# Design review: a helical minibinder against NusB

The binder covers a mostly helical surface of the transcription antitermination protein NusB from Burkholderiales. Aromatic and aliphatic side chains lie there among charged and polar ones, beside a short glycine-containing loop. Every structure and outcome here is a computed prediction, and none comes from an assay.

Target sequence: MGQKVGISARHLAREFVVKGLYSWLISNETQDSADIDAHMREQENFDFADLDLYKNSLYGIIRDASMLREHFAPFISRSYSELSPIEHSIMLLGTYELINSLDVPKRVVLNEAIELAKDFGGTDGFKFINGALDKLAEKIRIHE

Starting binder, 71 residues: EDDEDDFISKKDFFKAISLFFDIIFVANSFRSLFEDDDDDDDDEDFDKFRRDILELAAKFLKFLFRRRRRR

Predicted structure:
């Protein structure tokens, strides 16, 4: 419960985004993002999270989810509808950051996604996520 | 007749979500207590246990959400 020591404000923000997206996906994408946000802000330790990263990511991903899925779909071996909600959430966040956070190096985006997968989903999930995001990053972050 | 036709509220659904995440992060603490985390990277049994919990939780939460009142 009190694992805020040693966790960066940005990584903690990503954790809250994953939790929010998980809730959204479990709800069959029908929860309002403002309701998810209000719930996350009530959580213990939320004050230590990078608020801007959290807000921009949560609202941006829910708004653009269909586009984000189209970007990563070619690099996964199964339909995105067959991903666990945790895997799905992390793929959405990683894809969002690769597209929209050009000031964050692609290696950092991938490392953060791997850490999230380890926190929430175990080793097999992280290998899948790393492989898919690595291929996506090579396409997105090397523009002509 | 005490059957399961009661729907859960929006707030109760969020509480269920939070509870399962609390369980997962508590389970991470058990790894620290259970394993010497001195660079031990073969915790595959523990990681599978967490993954199984998450898969069951997702099925259960989806079931609860389908019973959620839409008011």
């Amino acid at each position: 419960m009190g694992q805020k020591v040693g966790i960066s404000a940005r990584h903690l923000a990503r954790e809250f985004v994953v939790k929010g997206l998980y809730s959204w996906l479990i709800s069959n994408e029908t929860q309002d993002s403002a309701d998810i946000d209000a719930h996350m802000r009530e959580q213990e330790n939320f004050d230590f999270a990078d608020l801007d990263l959290y807000k921009n990511s949560l609202y941006g991903i829910i708004r653009d989810a269909s586009m984000l899925r189209e970007h990563f779909a070619p690099f996964i071996s199964r339909s995105y509808s067959e991903l666990s909600p945790i895997e799905h959430s992390i793929m959405l966040l990683g894809t969002y950051e690769l597209i929209n956070s050009l000031d964050v190096p692609k290696r950092v985006v991938l490392n953060e996604a791997i850490e999230l997968a380890k926190d929430f989903g175990g080793t097999d999930g992280f290998k899948f996520i790393n492989g898919a995001l690595d291929k996506l990053a090579e396409k997105i972050r090397i523009h002509e | 007749e005490d059957d399961e036709d009661d729907f859960i509220s929006k707030k109760d659904f969020f509480k269920a979500i939070s509870l399962f995440f609390d369980i997962i992060f508590v389970a991470n603490s058990f790894r620290s207590l259970f394993e010497d985390d001195d660079d031990d990277d073969d915790d595959e049994d523990f990681d599978k246990f967490r993954r199984d919990i998450l898969e069951l939780a997702a099925k259960f939460l989806k079931f609860l959400f389908r019973r959620r009142r839409r008011r």

The starting design meets NusB with two helices. On the first, Phe14 lies against the target's Ile36 and His39, while Ile17, Phe21 and Phe25 span the surface from target Tyr22 to Phe120. On the second, Leu54, Ala58, Leu61 and Phe65 touch target Gly121, Pro85, Tyr22 and Ser27, respectively. Each round modifies the current lead, the best design up to that point, and is compared with it.

## Round 1: F21I

F21I, on the binder's first helix, ranks worse than the starting design. Phe21 sits among target Lys19, Tyr22, Ile86 and Phe120, and with isoleucine there the binder has no reliable placement. Isoleucine is hydrophobic too, but shorter and branched near the backbone, so it probably cannot fill the space that a flat ring does.

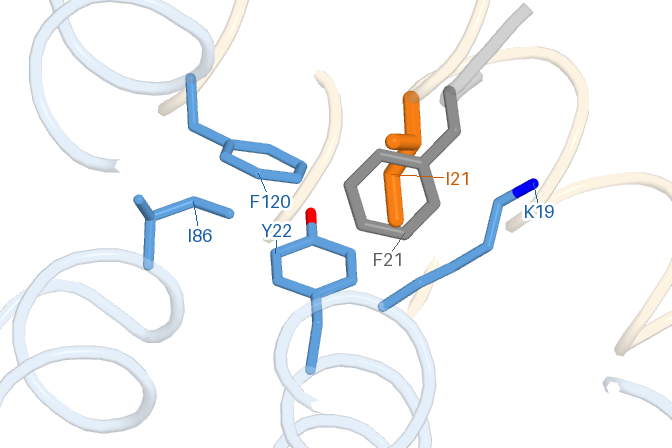
F21I beside target Lys19, Tyr22, Ile86 and Phe120, with the old side chain in gray, the new one in orange and target residues in blue. The close-ups each come from a single predicted structure, whose polar contacts are dashed; the text goes by what most predictions agree on, which may be fewer bonds.

## Round 2: F14L

With F14L the design ranks about the same, and the change is not kept. Binder Phe14 touches target Gln31, Asp35, Ile36 and His39, whereas leucine retains only His39, including a backbone hydrogen bond. New contacts elsewhere, such as binder Phe13 against target Ser27, may offset the smaller footprint.

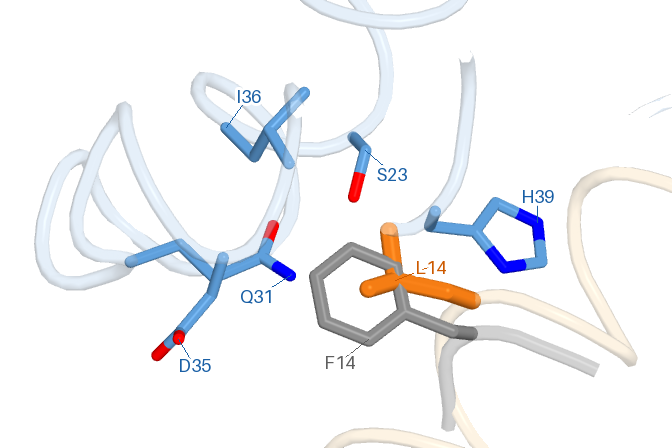
F14L with target Gln31, Asp35, Ile36 and His39.

## Round 3: F21I + A58L

F21I + A58L, one change on each helix, ranks worse. In the current lead, Phe21 lies by target Tyr22 and Phe120, and Ala58 rests on target Pro85. The variant's binding mode is uncertain. Because F21I is already harmful alone, this round says little about leucine at position 58.

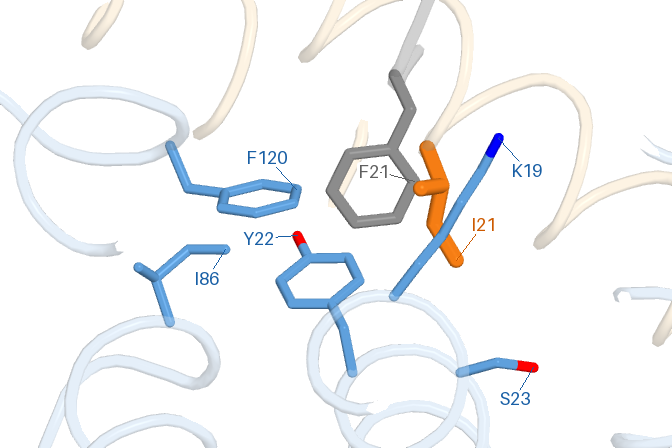
F21I among target Lys19, Tyr22, Ser23, Ile86 and Phe120.

## Round 4: F25P + S29V + A57V

The design ranks worse with F25P + S29V + A57V, and no dependable complex emerges. Binder Phe25 covers target Lys19, Asp119 and Phe120, while Ser29 has no lasting contact and Ala57 only grazes target Tyr22. Proline is the likeliest cause, since it removes the ring and disrupts helical hydrogen bonding, but it is not tested alone.

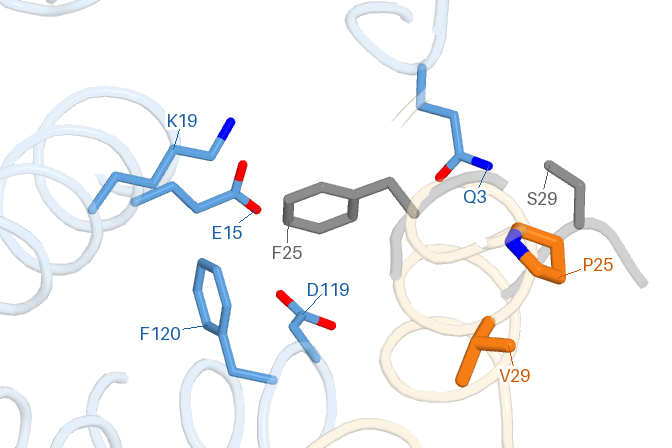
F25P + S29V overlaid on the earlier design's pose, near target Lys19, Asp119 and Phe120.

## Round 5: F21Y

F21Y adds just a hydroxyl group and ranks worse. The binder no longer settles convincingly against the site formed by target Lys19, Tyr22, Ile86 and Phe120. An aromatic ring is evidently not enough: the hydroxyl may crowd the site or be buried without a hydrogen-bond partner.

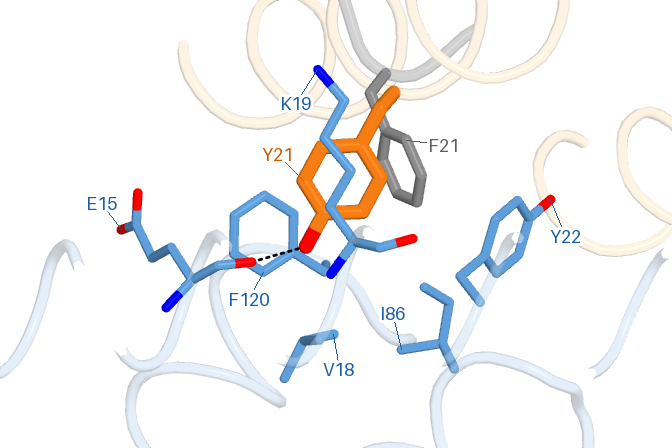
F21Y with target Glu15, Val18, Lys19, Tyr22, Ile86 and Phe120.

## Round 6: F14L + K15A + R51K

F14L + K15A + R51K leaves the ranking essentially unchanged and is not carried forward. Binder Leu14 holds target Ile36 and His39 but gives up Gln31 and Asp35, and Ala15 brushes His39 as lysine does. Binder Lys51 preserves arginine's salt bridge to target Asp124 and also touches Gly122 and Thr123, with no net benefit for the set.

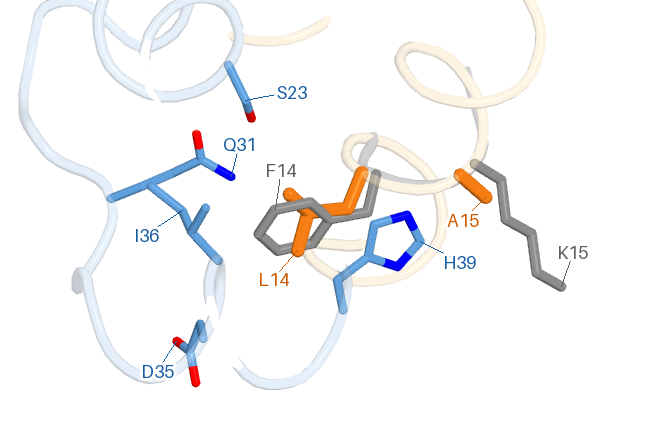
F14L + K15A near target Gln31, Asp35, Ile36 and His39.

## Round 7: F13W + E44R + R70Y

F13W + E44R + R70Y ranks roughly level with the current lead, which stays in place. Binder Trp13 keeps phenylalanine's contact with target Ile26 and adds a hydrogen bond to Ser23. Losses elsewhere, including the bond from binder Ser18 to target His39, may cancel that gain. Binder positions 44 and 70 do not engage NusB consistently before or after.

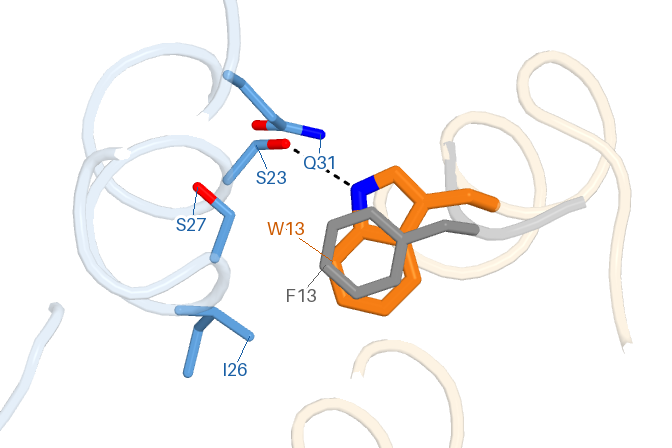
F13W beside target Ser23, Ile26, Ser27 and Gln31.

## Round 8: F21E + D47F

The pair F21E + D47F ranks worse, leaving the binder's position unresolved. Binder Asp47 has no persistent target contact to lose, so suspicion falls on Glu21. A carboxylate would be costly to strip of water among target Tyr22, Ile86 and Phe120, even with Lys19 nearby.

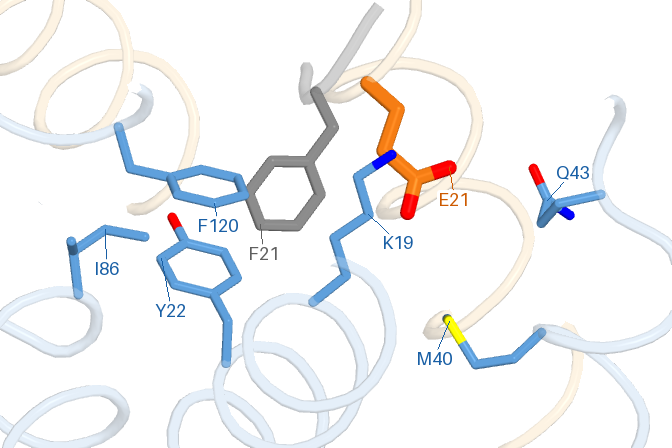
F21E superimposed on the earlier design's pose, with target Lys19, Tyr22, Ile86 and Phe120.

## Round 9: D22G + L61F

Combining D22G + L61F gives a design that ranks worse and cannot be placed reliably. Binder Asp22 has no regular partner on NusB, but glycine could loosen the first helix. Binder Leu61 rests on target Tyr22, where phenylalanine may be too bulky. The two effects cannot be separated here.

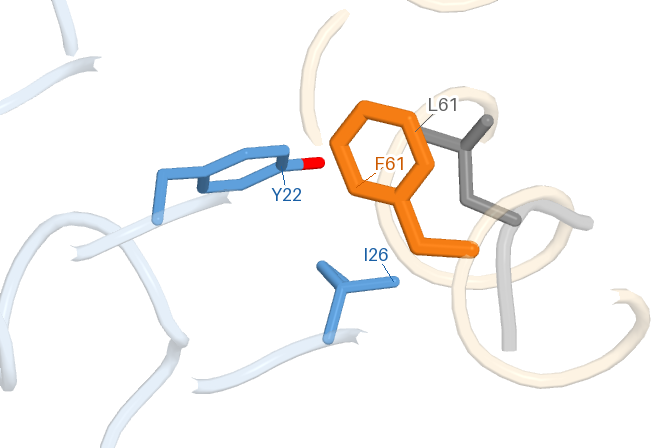
L61F overlaid on the earlier design's pose, beside target Tyr22 and Ile26.

## Round 10: F13I + F21M + R50M

F13I + F21M + R50M ranks worse, with no trustworthy arrangement of the two proteins. The changes remove the binder rings that meet target Ile26 and the Tyr22 site, along with the arginine that hydrogen-bonds to the backbone of target Lys118. Any could matter, though losing Phe21 fits the earlier single changes.

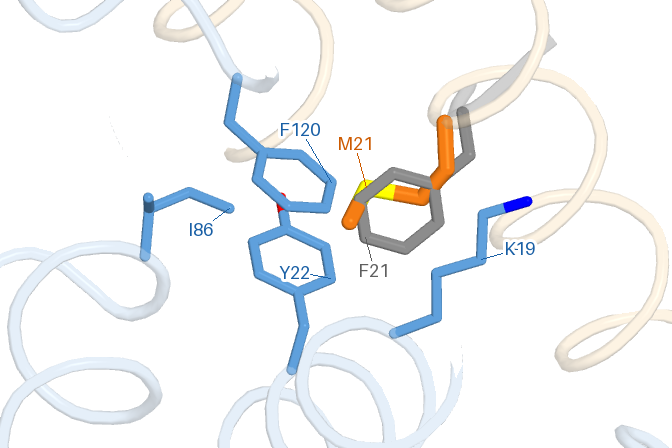
F21M among target Lys19, Tyr22, Ile86 and Phe120.

## Round 11: A58V

A58V, on the second helix, ranks far better and becomes the current lead. Alanine touches target Pro85, while valine reaches both Pro85 and Ile26. Its extra methyl groups plausibly fill a hydrophobic gap between them.

The first helix adjusts as well. Binder Phe21 gains target Val18, binder Phe14 trades target Gln31 and Asp35 for Met40, and binder Asn28 adds a hydrogen bond to the backbone of target Lys118. This suggests that a small local change can seat the whole interface better.

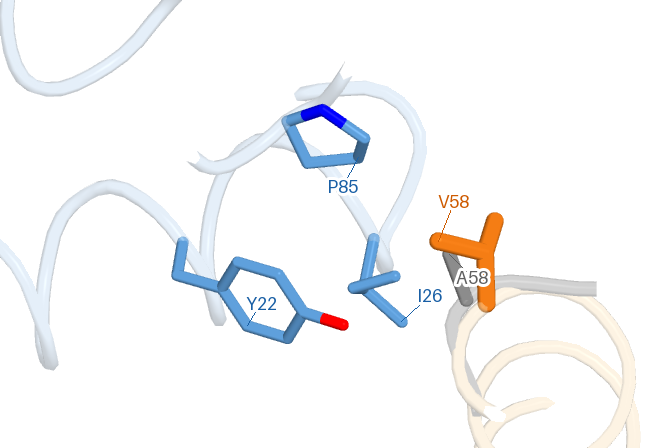
A58V with target Tyr22, Ile26 and Pro85.

## Round 12: L61Y

Against the current lead, now carrying Val58, L61Y ranks far worse. Binder Leu61 lies on target Tyr22 and Ile26, a helical turn from Val58, and the tyrosine variant has no well-defined binding mode. Together with round 9, this suggests too little room for an aromatic ring.

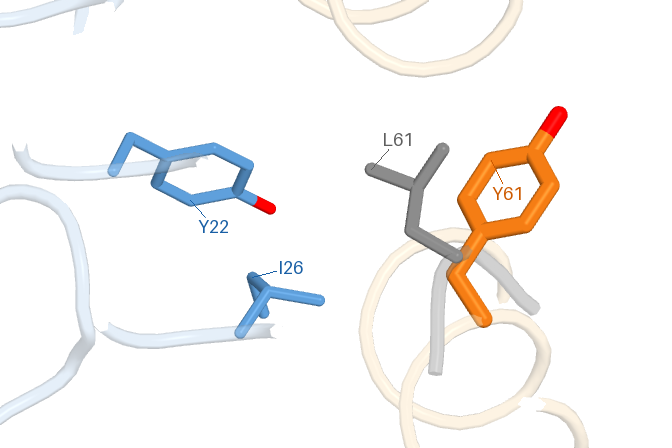
L61Y next to target Tyr22 and Ile26.

## Round 13: F14M + I24S + R31Y

The design ranks far worse with F14M + I24S + R31Y, and its placement becomes doubtful. In the current lead, Phe14 touches target Ser23, Ile36, His39 and Met40, Ile24 leans on target Phe120, and Arg31 skims target Thr123. Flexible methionine and small, polar serine may weaken separate hydrophobic patches at once, though no single change can be blamed.

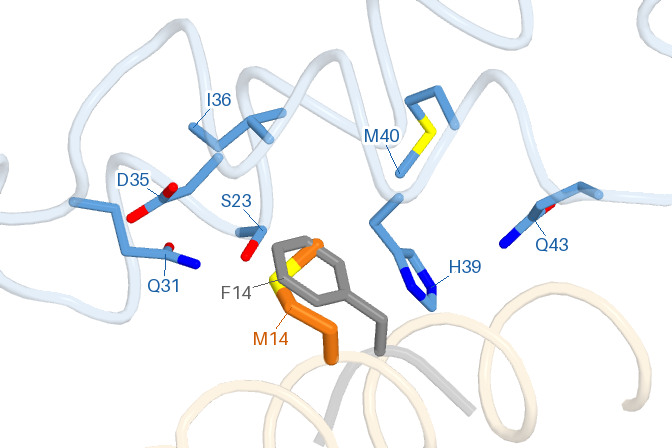
F14M with target Ser23, Ile36, His39 and Met40.

## Round 14: F14Y + F21H + F25M

F14Y + F21H + F25M ranks far worse and yields no credible complex. These binder phenylalanines cover a strip from target Ile36 and Met40, through Tyr22, to Asp119 and Phe120. The smaller, more polar histidine at the sensitive position 21 is a reasonable suspect, but the other changes may contribute.

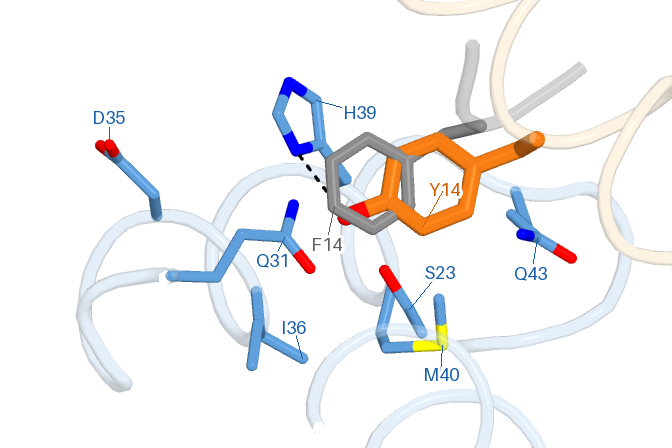
F14Y near target Ser23, Ile36, His39 and Met40.

## Round 15: F14V + F25L + R31K

Although each side chain keeps its general character, F14V + F25L + R31K ranks far worse. Binder Val14 retains target His39 but loses Ser23, Ile36 and Met40. Binder Leu25 holds target Asp119 and Phe120 but leaves the N-terminal residues, and Lys31 makes no sustained contact. Binder Asn28 also loses hydrogen bonds to the backbone of target Lys118 and Gly121. Thinner contact at both ends of the helix probably explains the drop.

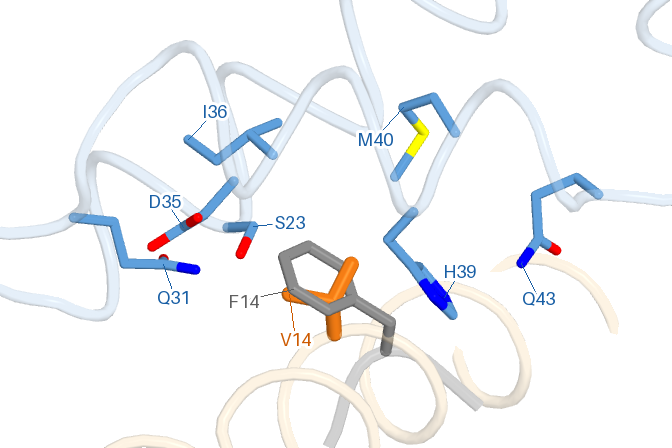
F14V beside target Ser23, Ile36, His39 and Met40.

## Round 16: I24M + F25R + N28Y

I24M + F25R + N28Y ranks better, and all three changes join Val58 in the current lead. Binder Arg25 gives up phenylalanine's contacts with the target's N-terminus, but stays on Phe120 and forms salt bridges with Glu15 and Asp119. Arginine seems to suit this acidic edge, offering both a nonpolar stem and a positive tip.

Binder Met24 keeps the contact with target Phe120. Binder Tyr28 lies against target Lys118 and Asp119 in place of asparagine's hydrogen bonds, and binder Arg50 now bonds to the backbone of those residues. The gain belongs to the set, since no change is isolated.

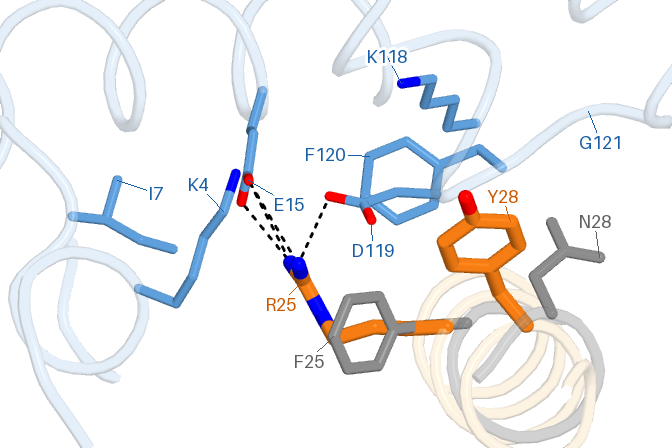
F25R + N28Y with target Glu15, Lys118, Asp119 and Phe120.

## Round 17: I17R + S18K

With I17R + S18K, the design ranks far worse and lacks a clear position on NusB. Binder Ile17 sits against target Tyr22 and Ser23, and binder Ser18 hydrogen-bonds to target Lys19 and Gln43. Two long, positive side chains probably crowd this close approach and may be repelled by Lys19.

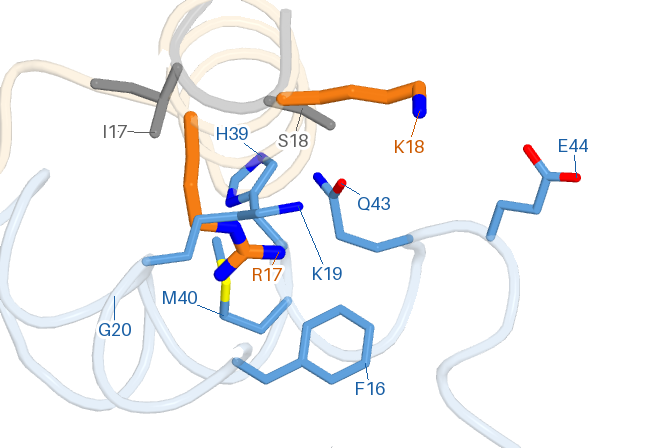
I17R + S18K superimposed on the earlier design's pose, near target Lys19, His39, Met40 and Gln43.

## Round 18: R51D + R68V

R51D + R68V ranks better, and both changes are kept. Binder Arg51, paired with target Asp124 at the start, has no stable partner in the current lead. The shorter aspartate hydrogen-bonds to both the backbone and the side chain of target Thr123. A close approach of like charges between binder Asp47 and target Asp124 disappears, although another arises between binder Arg25 and target Lys4.

In the binder's tail, Val68 gives up a glancing contact with target Gln31. The new bonds make Asp51 the more plausible source of the gain, but neither change is tested alone.

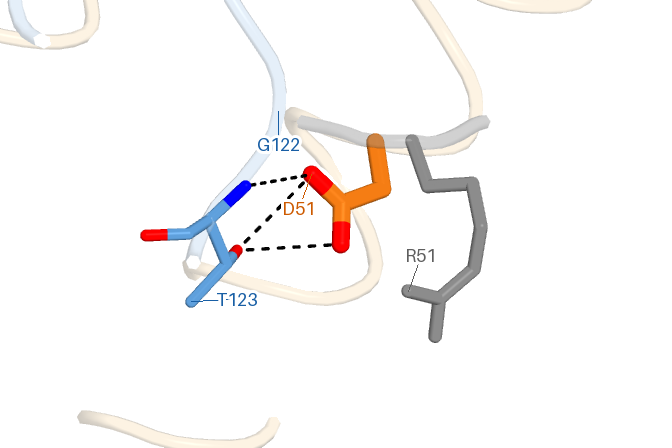
R51D beside target Gly122 and Thr123.

## The resulting design

The best design overall carries I24M + F25R + N28Y + R51D + A58V + R68V. It ranks far better than the start, and its interface is predicted with confidence.

Final sequence: EDDEDDFISKKDFFKAISLFFDIMRVAYSFRSLFEDDDDDDDDEDFDKFRDDILELAVKFLKFLFRRVRRR

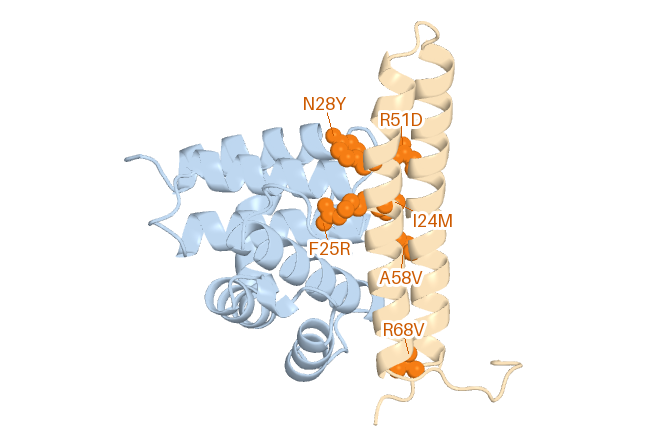
The whole final complex, with NusB in pale blue, the binder in pale orange and side chains that differ from the start as orange spheres.

## What NusB wants from a binder

The predictions favor a closely fitted hydrophobic center. Binder position 21 prefers phenylalanine, set among target Val18, Lys19, Tyr22, Ile86 and Phe120. Valine at 58, spanning target Ile26 and Pro85, is the only gain traced to a single change, and binder Ile17 and Leu61 supply aliphatic contact with target Tyr22. At binder position 14, phenylalanine is the safest choice for target Ile36, His39 and Met40. Leucine is tolerated in the starting design but is untested alongside Val58.

Toward the edge, the predictions favor side chains matched to the target's polar groups, though the evidence comes from combined changes. Binder Arg25 pairs with target Glu15 and Asp119, accompanied by nonpolar contact from binder Met24 and Tyr28. Binder Arg50 and Asp51 provide hydrogen bonds along the target stretch from Lys118 to Thr123.

The changes to avoid in the binder are replacing Phe21, even with tyrosine, and putting an aromatic ring at 61. Combined changes also argue against long positive side chains at 17 and 18, proline or glycine within the first helix, and shrinking positions 14 and 25 together.